Substitutions in a minibinder against a Hyphomicrobium sugar transferase domain protein

The target is a nucleotide-diphospho-sugar transferase domain-containing protein from Hyphomicrobium sp.

Target sequence: MDQTTRLTSDDWIVVAWHTRDEKYTSLARRLGDQLSAFGAPHVMYDVDRGNRSWIQTIKAMKPVIVQRALDEHPGKIIILMDVDCHIHARLEPLVERVGTADLAINLMRKRKRGLTSGNCYVTTRVMGFNDTARTKALLQYWGRICRTSVDDGETEETLLAHAITEGPCNVHMVTVPAAYGGLETHDAPPRAAITHVSANAETHPAWKHFEQRIRIGFRKLSTL

Starting binder sequence: MDLDKNLTPEELEEFIEEMAKKGWKPINIDKDPEEGSPAVNTYVVFQKKGTNKKVLYYLSVLKE

Backbone model:
């Protein structure tokens, strides 16, 4: 008796976002090609950075992009992914890992200062979301605290950890395992399905758009 | 207890008991999929009794 639980392209979607510059558009196209090669349904959202720093752009956009994806793809599992991730295998096992949970997040252990909860911190390079009332409530709260945060020392990752641990929303979570967490190549397990190659600034002219030295020297006040 | 090492199942139970004595109740325990390693990553969510505050732990626990 064969009981298939095979996912179809109607059950899930990978969502990534990028600013409209040539560098990040090229990263999005490359990610899209890799996703297509492994049969992953996907959509890329392009956004206007405006005058925000890179950190403030991520805070402004990442929660909103997921909310938009849920609205446009009701009932689907959303796999949010940074465009500088690389795909090496099919992603259906990650989608099955999300299952009926509200949220899937990657956790990393850290022995030093910088922990966001207990003995670990949250990363947001690869995340899973189910279309539930609890997920939407979490996203609204996370988005709200991201929008009001002016301190570049507060990242969307630290604010997500706060939303989970201190916020009013009780979500059912599972982990995104290391093989799918978008880890740097040297940290990733053998045969990882999703890895990350940082789009760190070099002297290439297209890359300076993201790392505007004015914004690095920008003095910002913490909202508390 | 050193939470950065591979814990035995008994050490995990001791940690849970220690947290309970501090007023933290485990509300979720889940394991990553196995990959042939002698240890499995295990996450635990604790909630402080009488509050909505939570804390996340990500532990490496030996099989058997």

All structures and binding changes described here are computed predictions, not experimental observations.

The first mutant makes K53S, L56F and S60W in the starting binder, the initial reference. Binder K53 rests against target E166, S60 grazes target R109, and L56, on the third strand, packs against target S117, I164 and M173. (Throughout, numbers up to 64 belong to the binder and higher ones to the target.) Carrying these substitutions, the binder is predicted to bind better, and it becomes the reference. S53 hydrogen-bonds to E166, W60 lies against R109, and F56 extends its packing to I105, L107 and T165. The larger ring plausibly fills this mostly hydrophobic patch better, though any of the substitutions could contribute.

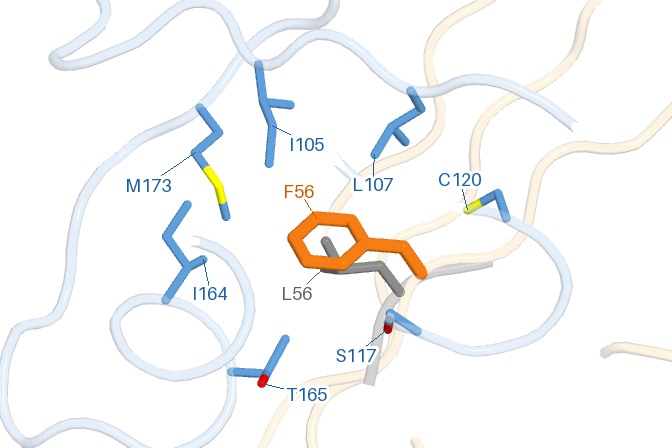
L56F among target I105, L107, I164 and M173, with the old side chain gray, the new one orange and target residues blue. Dashes in these pictures mark polar contacts in a single prediction; the text follows the consensus of the predictions, so the two can differ.

The next mutant combines L3M and D32P. The L3 backbone hydrogen-bonds to R109, while D32 packs against P177 and bonds to the A178 backbone. The pair appears to impair predicted binding severely, and the reference stays. The model finds no reliable placement for the binder. Proline lacks a backbone NH and may distort the end of the first strand, but L3M cannot be cleared.

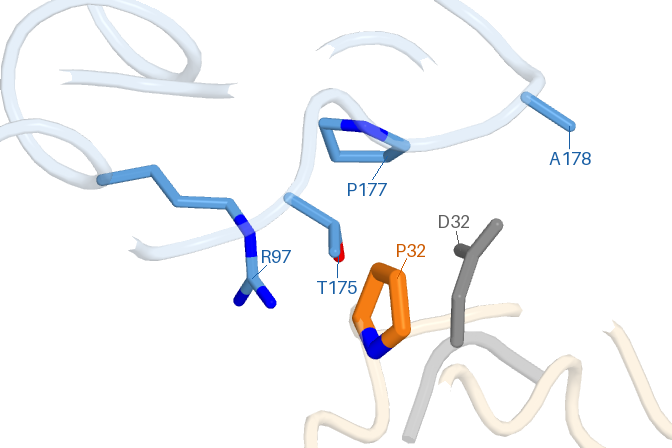
D32P beside target R97, T175, P177 and A178.

L3P and D30K change L3, with its bond to R109, and the first-strand aspartate that hydrogen-bonds to the side chain and backbone of T175. After these substitutions, the binder is expected to hold the target far more loosely than the reference does. The binder shifts, P3 bonds to N119, K30 only brushes M173 and V174, and D32 loses P177 and A178. Lysine cannot accept hydrogen bonds as aspartate does, and its charge may be unwelcome near R97.

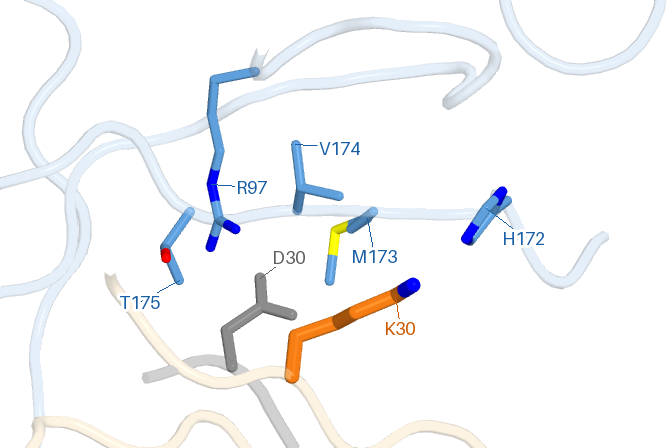
D30K beside target R97, M173, V174 and T175.

K54R and Y58L both lie on the third strand. K54 pairs its backbone with T165, packs against T165 and M173, and bonds to N170; Y58 packs against L107, M108, R109 and C120. With this pair, the binder is predicted to bind worse than the reference. R54 keeps the bonds and adds one to the V171 backbone but loses the packing. L58 keeps its backbone bonds to R109 and N119 yet packs only against R109. Reduced nonpolar contact at either position is the likely cost.

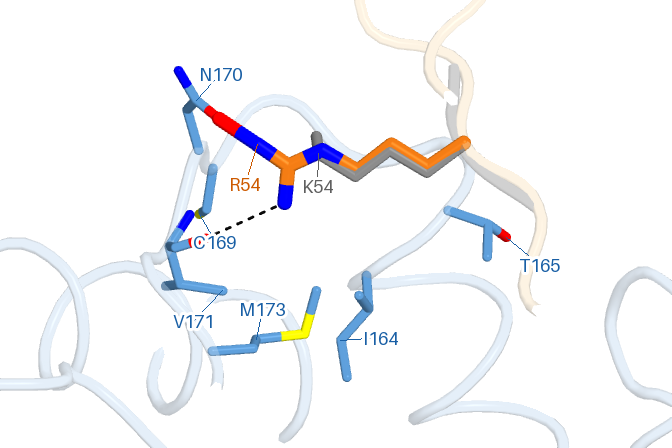
K54R beside target T165, N170, V171 and M173.

N41M and Y57N replace an asparagine that scarcely reaches A178 and a tyrosine lying over G118 and N119. Together they appear to weaken modelled binding greatly. No dependable complex emerges, so there are no new contacts to read. Asparagine is a poorer strand former than tyrosine, which may matter, although methionine at 41 could also be responsible.

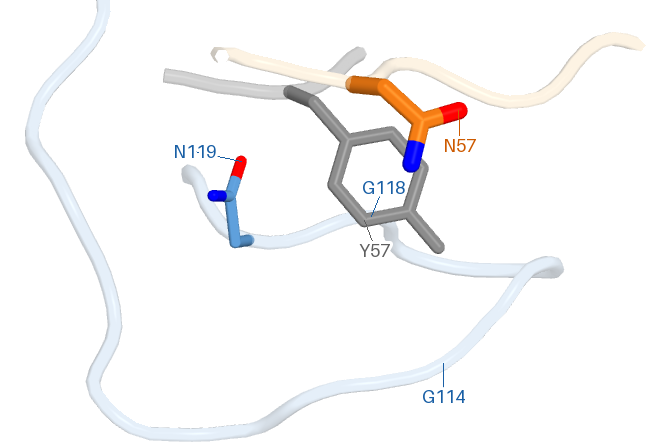
Y57N beside target G118 and N119.

D30L and N41V remove the aspartate bonded to T175 and the asparagine at the edge of A178. After this change, the computed hold on the target is much looser than the reference's. L30 packs against M173, V174 and T175, and V41 makes no lasting contact. The binder moves, losing the L3 and D4 links to R109 and the D32 contact with P177. Nonpolar packing at 30 may be a poor trade for the aspartate's hydrogen bonds.

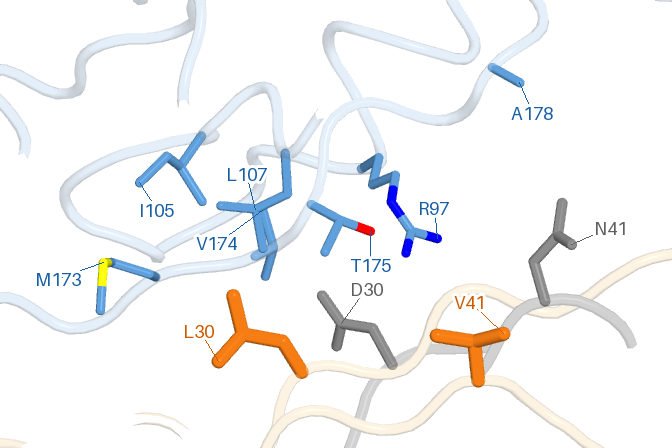
D30L and N41V near target M173, V174, T175 and A178.

Y43F and Y57H alter the second-strand tyrosine that packs against L107 and T175 and the tyrosine over G118 and N119. Carrying both, the binder is predicted to bind about as well as the reference, which is retained. In a shifted pose, F43 adds I105 and M173 to its contacts, H57 has no steady partner, and L3 and D4 let go of R109. Gains and losses may cancel, but neither the hydroxyl at 43 nor the packing at 57 looks indispensable.

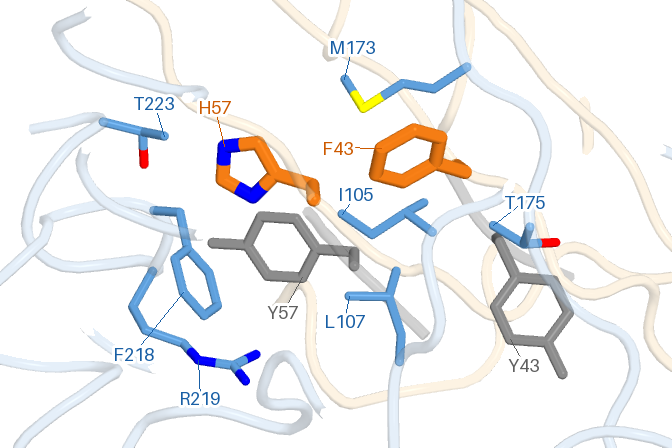
Y43F and Y57H, with target residues including I105, L107, M173 and T175.

D30E, E35F and F56V change the aspartate at T175, a loop glutamate that skims P190 and R191, and the ring seated among I105, L107, I164 and M173. The combination appears to impair predicted binding badly. V56 reaches only C120, E30 bonds to H172 instead of T175, and F35 finds no stable contact. Valine is probably too short for the patch, and the longer glutamate may misplace the carboxylate.

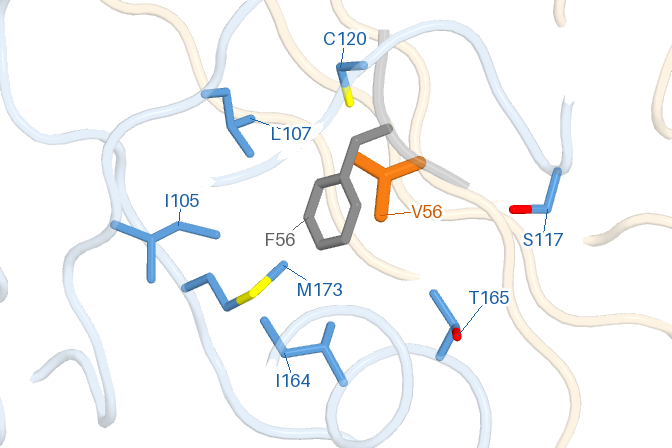
F56V among target I105, L107, C120, I164 and M173.

D32E and K54Q replace the aspartate at P177 and A178 and the lysine that pairs with T165 and bonds to N170. After these substitutions, the binder is expected to hold on far more loosely than the reference does. E32 keeps the aspartate's contacts, but Q54 retains only N170. The pose shifts, and F56 comes away from T165 and M173. This points toward a loosened third strand, although K54Q is not tested alone.

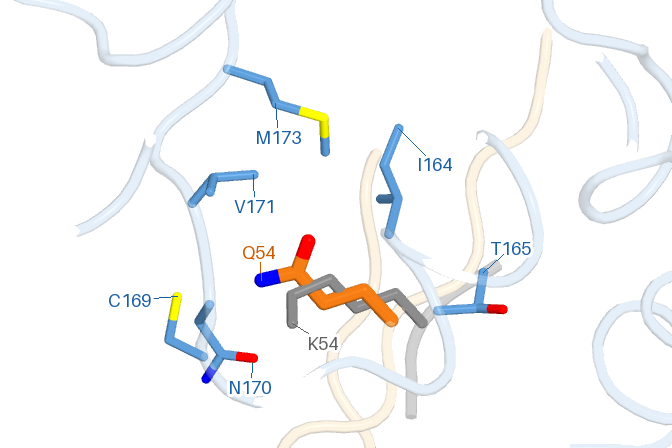
K54Q beside target T165, N170 and M173.

D4R, P38K and L59E affect an aspartate salt-bridged to R109, a proline with no steady target contact, and a leucine that grazes N119. Carrying them, the binder is predicted to bind much worse than the reference. E59 forms salt bridges with R109 and R113 and bonds to N119, while R4 and K38 find no regular partner and F56 loses S117. The new bridges do not rescue the mutant, perhaps because R4 brings positive charge toward an arginine-rich loop or because F56 is disturbed.

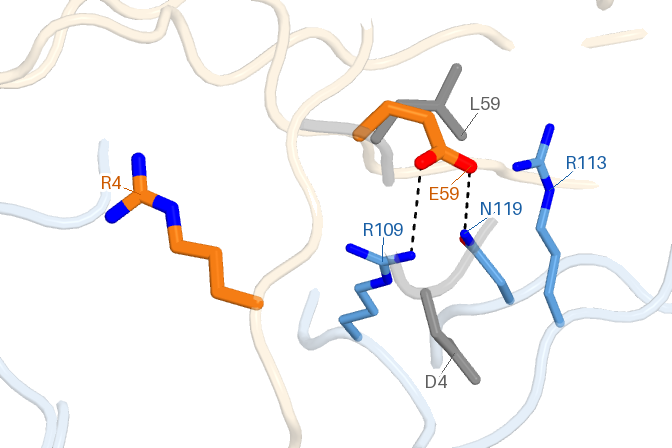
L59E and D4R near target R109, R113 and N119.

N28M and N52V replace asparagines that lightly touch the target, at M173 and along T165 to N170 respectively. The pair appears to reduce computed binding sharply. M28 packs against T175, V52 remains peripheral, and F56 loses its backbone bond to S117. These small contact changes do not explain so large a drop. Valine may suit the binder's loop less well than asparagine, which often favors turns.

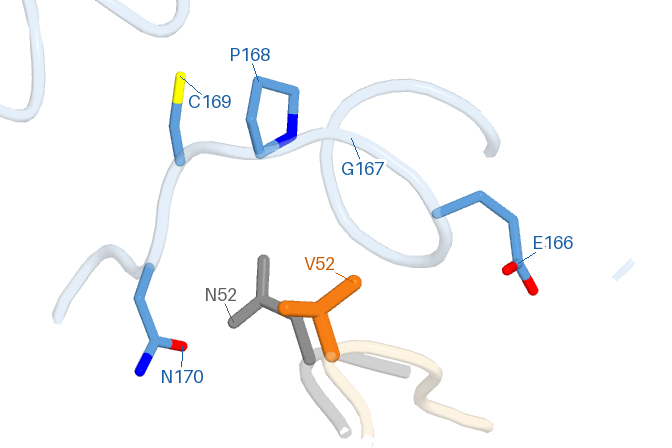
N52V beside target E166, G167, P168 and N170.

E34S and E35K remove neighboring loop glutamates, the first packed against P189 and the second just reaching P190 and R191. After this change, the modelled grip is far looser than the reference's. Neither new residue contacts the target consistently. So little contact is lost that charge is a more plausible cause, since the loop turns from negative to positive near R191.

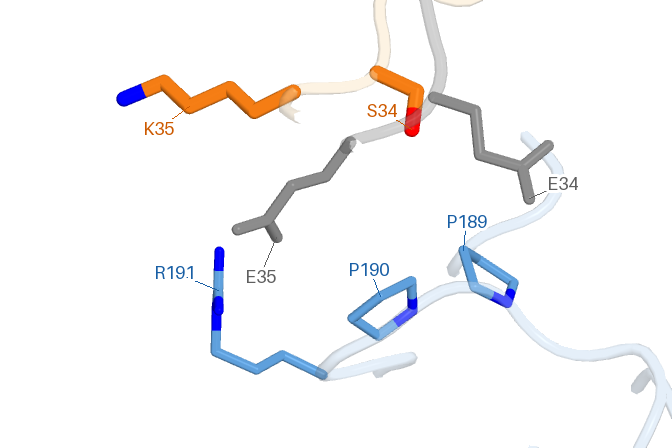
E34S and E35K near target P189, P190 and R191.

D4E and D32H change the aspartate paired with R109 and the one at P177 and A178. With both, the binder is predicted to bind worse than the reference. E4 bridges to R109 and R111, while H32 packs against R97 and P177 and bonds to T175 in place of A178. The contacts look richer and do not account for the decline, though losing a negative charge near R97 may contribute.

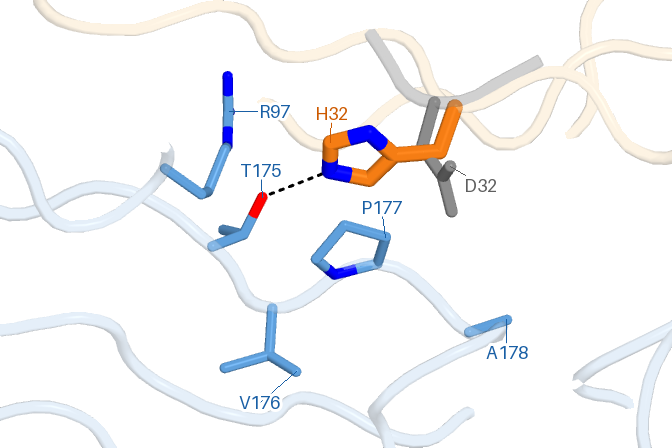
D32H beside target R97, T175, P177 and A178.

V55Q, F56A and Y57T span the middle of the third strand, where V55 brushes S117 and G118, F56 fills the hydrophobic patch, and Y57 covers G118 and N119. They appear to impair predicted binding heavily. The model cannot settle on a bound arrangement. Cutting the ring at 56 back to a methyl group is the likeliest cause, consistent with the valine mutant, though neither isolates that position.

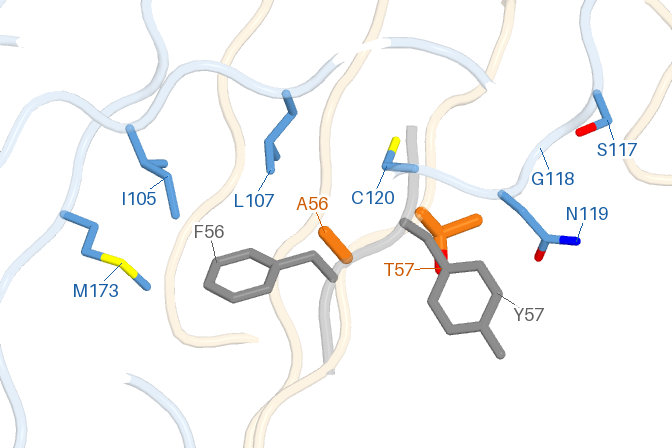
F56A and Y57T near target I105, L107, G118, N119 and M173.

S53K, Y58D and W60D replace the serine bonded to E166, the tyrosine against L107 to R109 and C120, and the tryptophan on R109. After these substitutions, the binder is expected to hold the target much more loosely than the reference does. Both aspartates form salt bridges with R109, but D4 loses its own, K53 hardly reaches E166, and K54 no longer pairs with T165. Charge pairing seems a poor replacement for aromatic packing here, particularly against nonpolar L107 and C120.

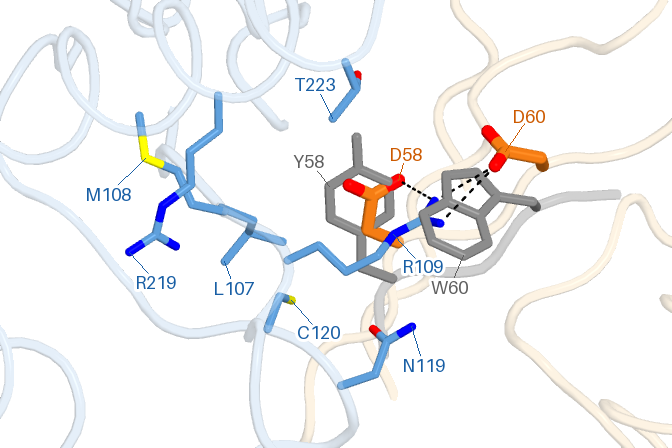
Y58D and W60D near target L107, R109, N119 and C120.

Y43L and W60Y change the tyrosine on L107 and T175 and the tryptophan on R109. Carrying them, the binder is predicted to bind better and becomes the new reference. L43 packs against M173 and T175, and Y60 still lies on R109. Binder I27 now meets N170 and N28 bonds to the M173 backbone, while the contacts of E34 with P189, D32 with A178 and F56 with M173 lapse. Smaller side chains may let the sheet settle more comfortably, but the credit cannot be divided.

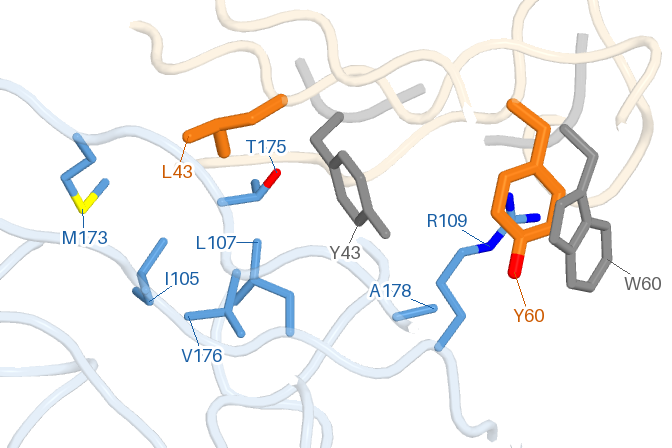
Y43L and W60Y near target L107, R109, M173 and T175.

K54I and F56H replace a lysine that now bonds to T165, G167, C169 and N170 and a ring that packs against L107, S117, C120, V122, I164 and T165. The pair appears to impair predicted binding profoundly, and the reference stays. No credible docking remains. Isoleucine cannot make side-chain hydrogen bonds, and histidine puts polar atoms in a largely hydrophobic site, so either could be responsible.

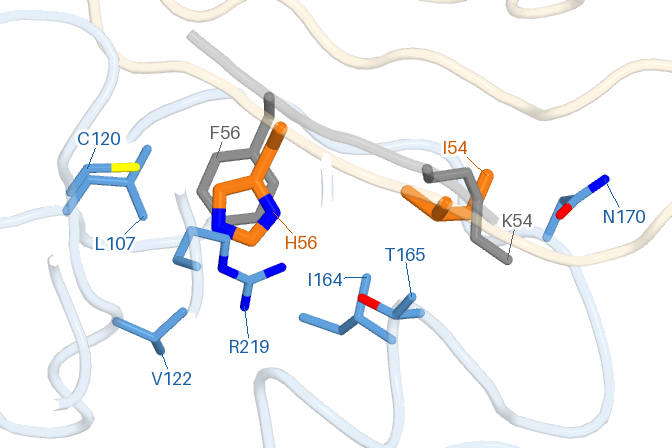
F56H and K54I near target L107, V122, I164, T165 and N170.

The best design overall carries Y43L, K53S, L56F and S60Y relative to the start. It is predicted to bind far better than the starting binder, with a confidently modelled interface.

Final binder sequence: MDLDKNLTPEELEEFIEEMAKKGWKPINIDKDPEEGSPAVNTLVVFQKKGTNSKVFYYLYVLKE

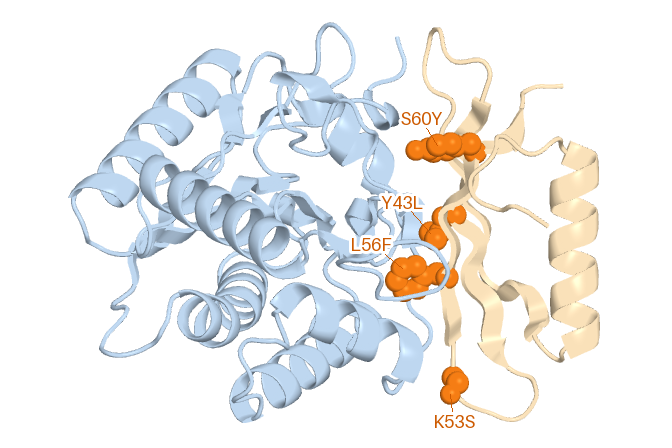
The final complex, with the target pale blue, the binder pale orange and side chains that differ from the start as orange spheres.

The predictions favor an interface carried by the binder's third strand, with the caveat that every substitution is judged in combination. Position 56 prefers a large nonpolar ring against target L107, C120, V122 and I164. Beside it, the favored residues are lysine at 54 for T165 and the G167 to N170 loop, tyrosine at 58 for L107, R109 and C120, and an aromatic at 60 along R109. Serine suits 53 next to E166, and 57 tolerates histidine. On the other strands, the model favors leucine at 43 against M173 and T175, and aspartates at 30 and 32 near R97, T175 and P177.

The predictions argue against small or polar residues at 56, replacing D30 or K54, trading the aromatics at 58 and 60 for acids, and adding positive charge at 4 or 35. Extra salt bridges alone are no sign of better predicted binding, and lightly touching residues such as N28, E35 and N52 should not be assumed free to change.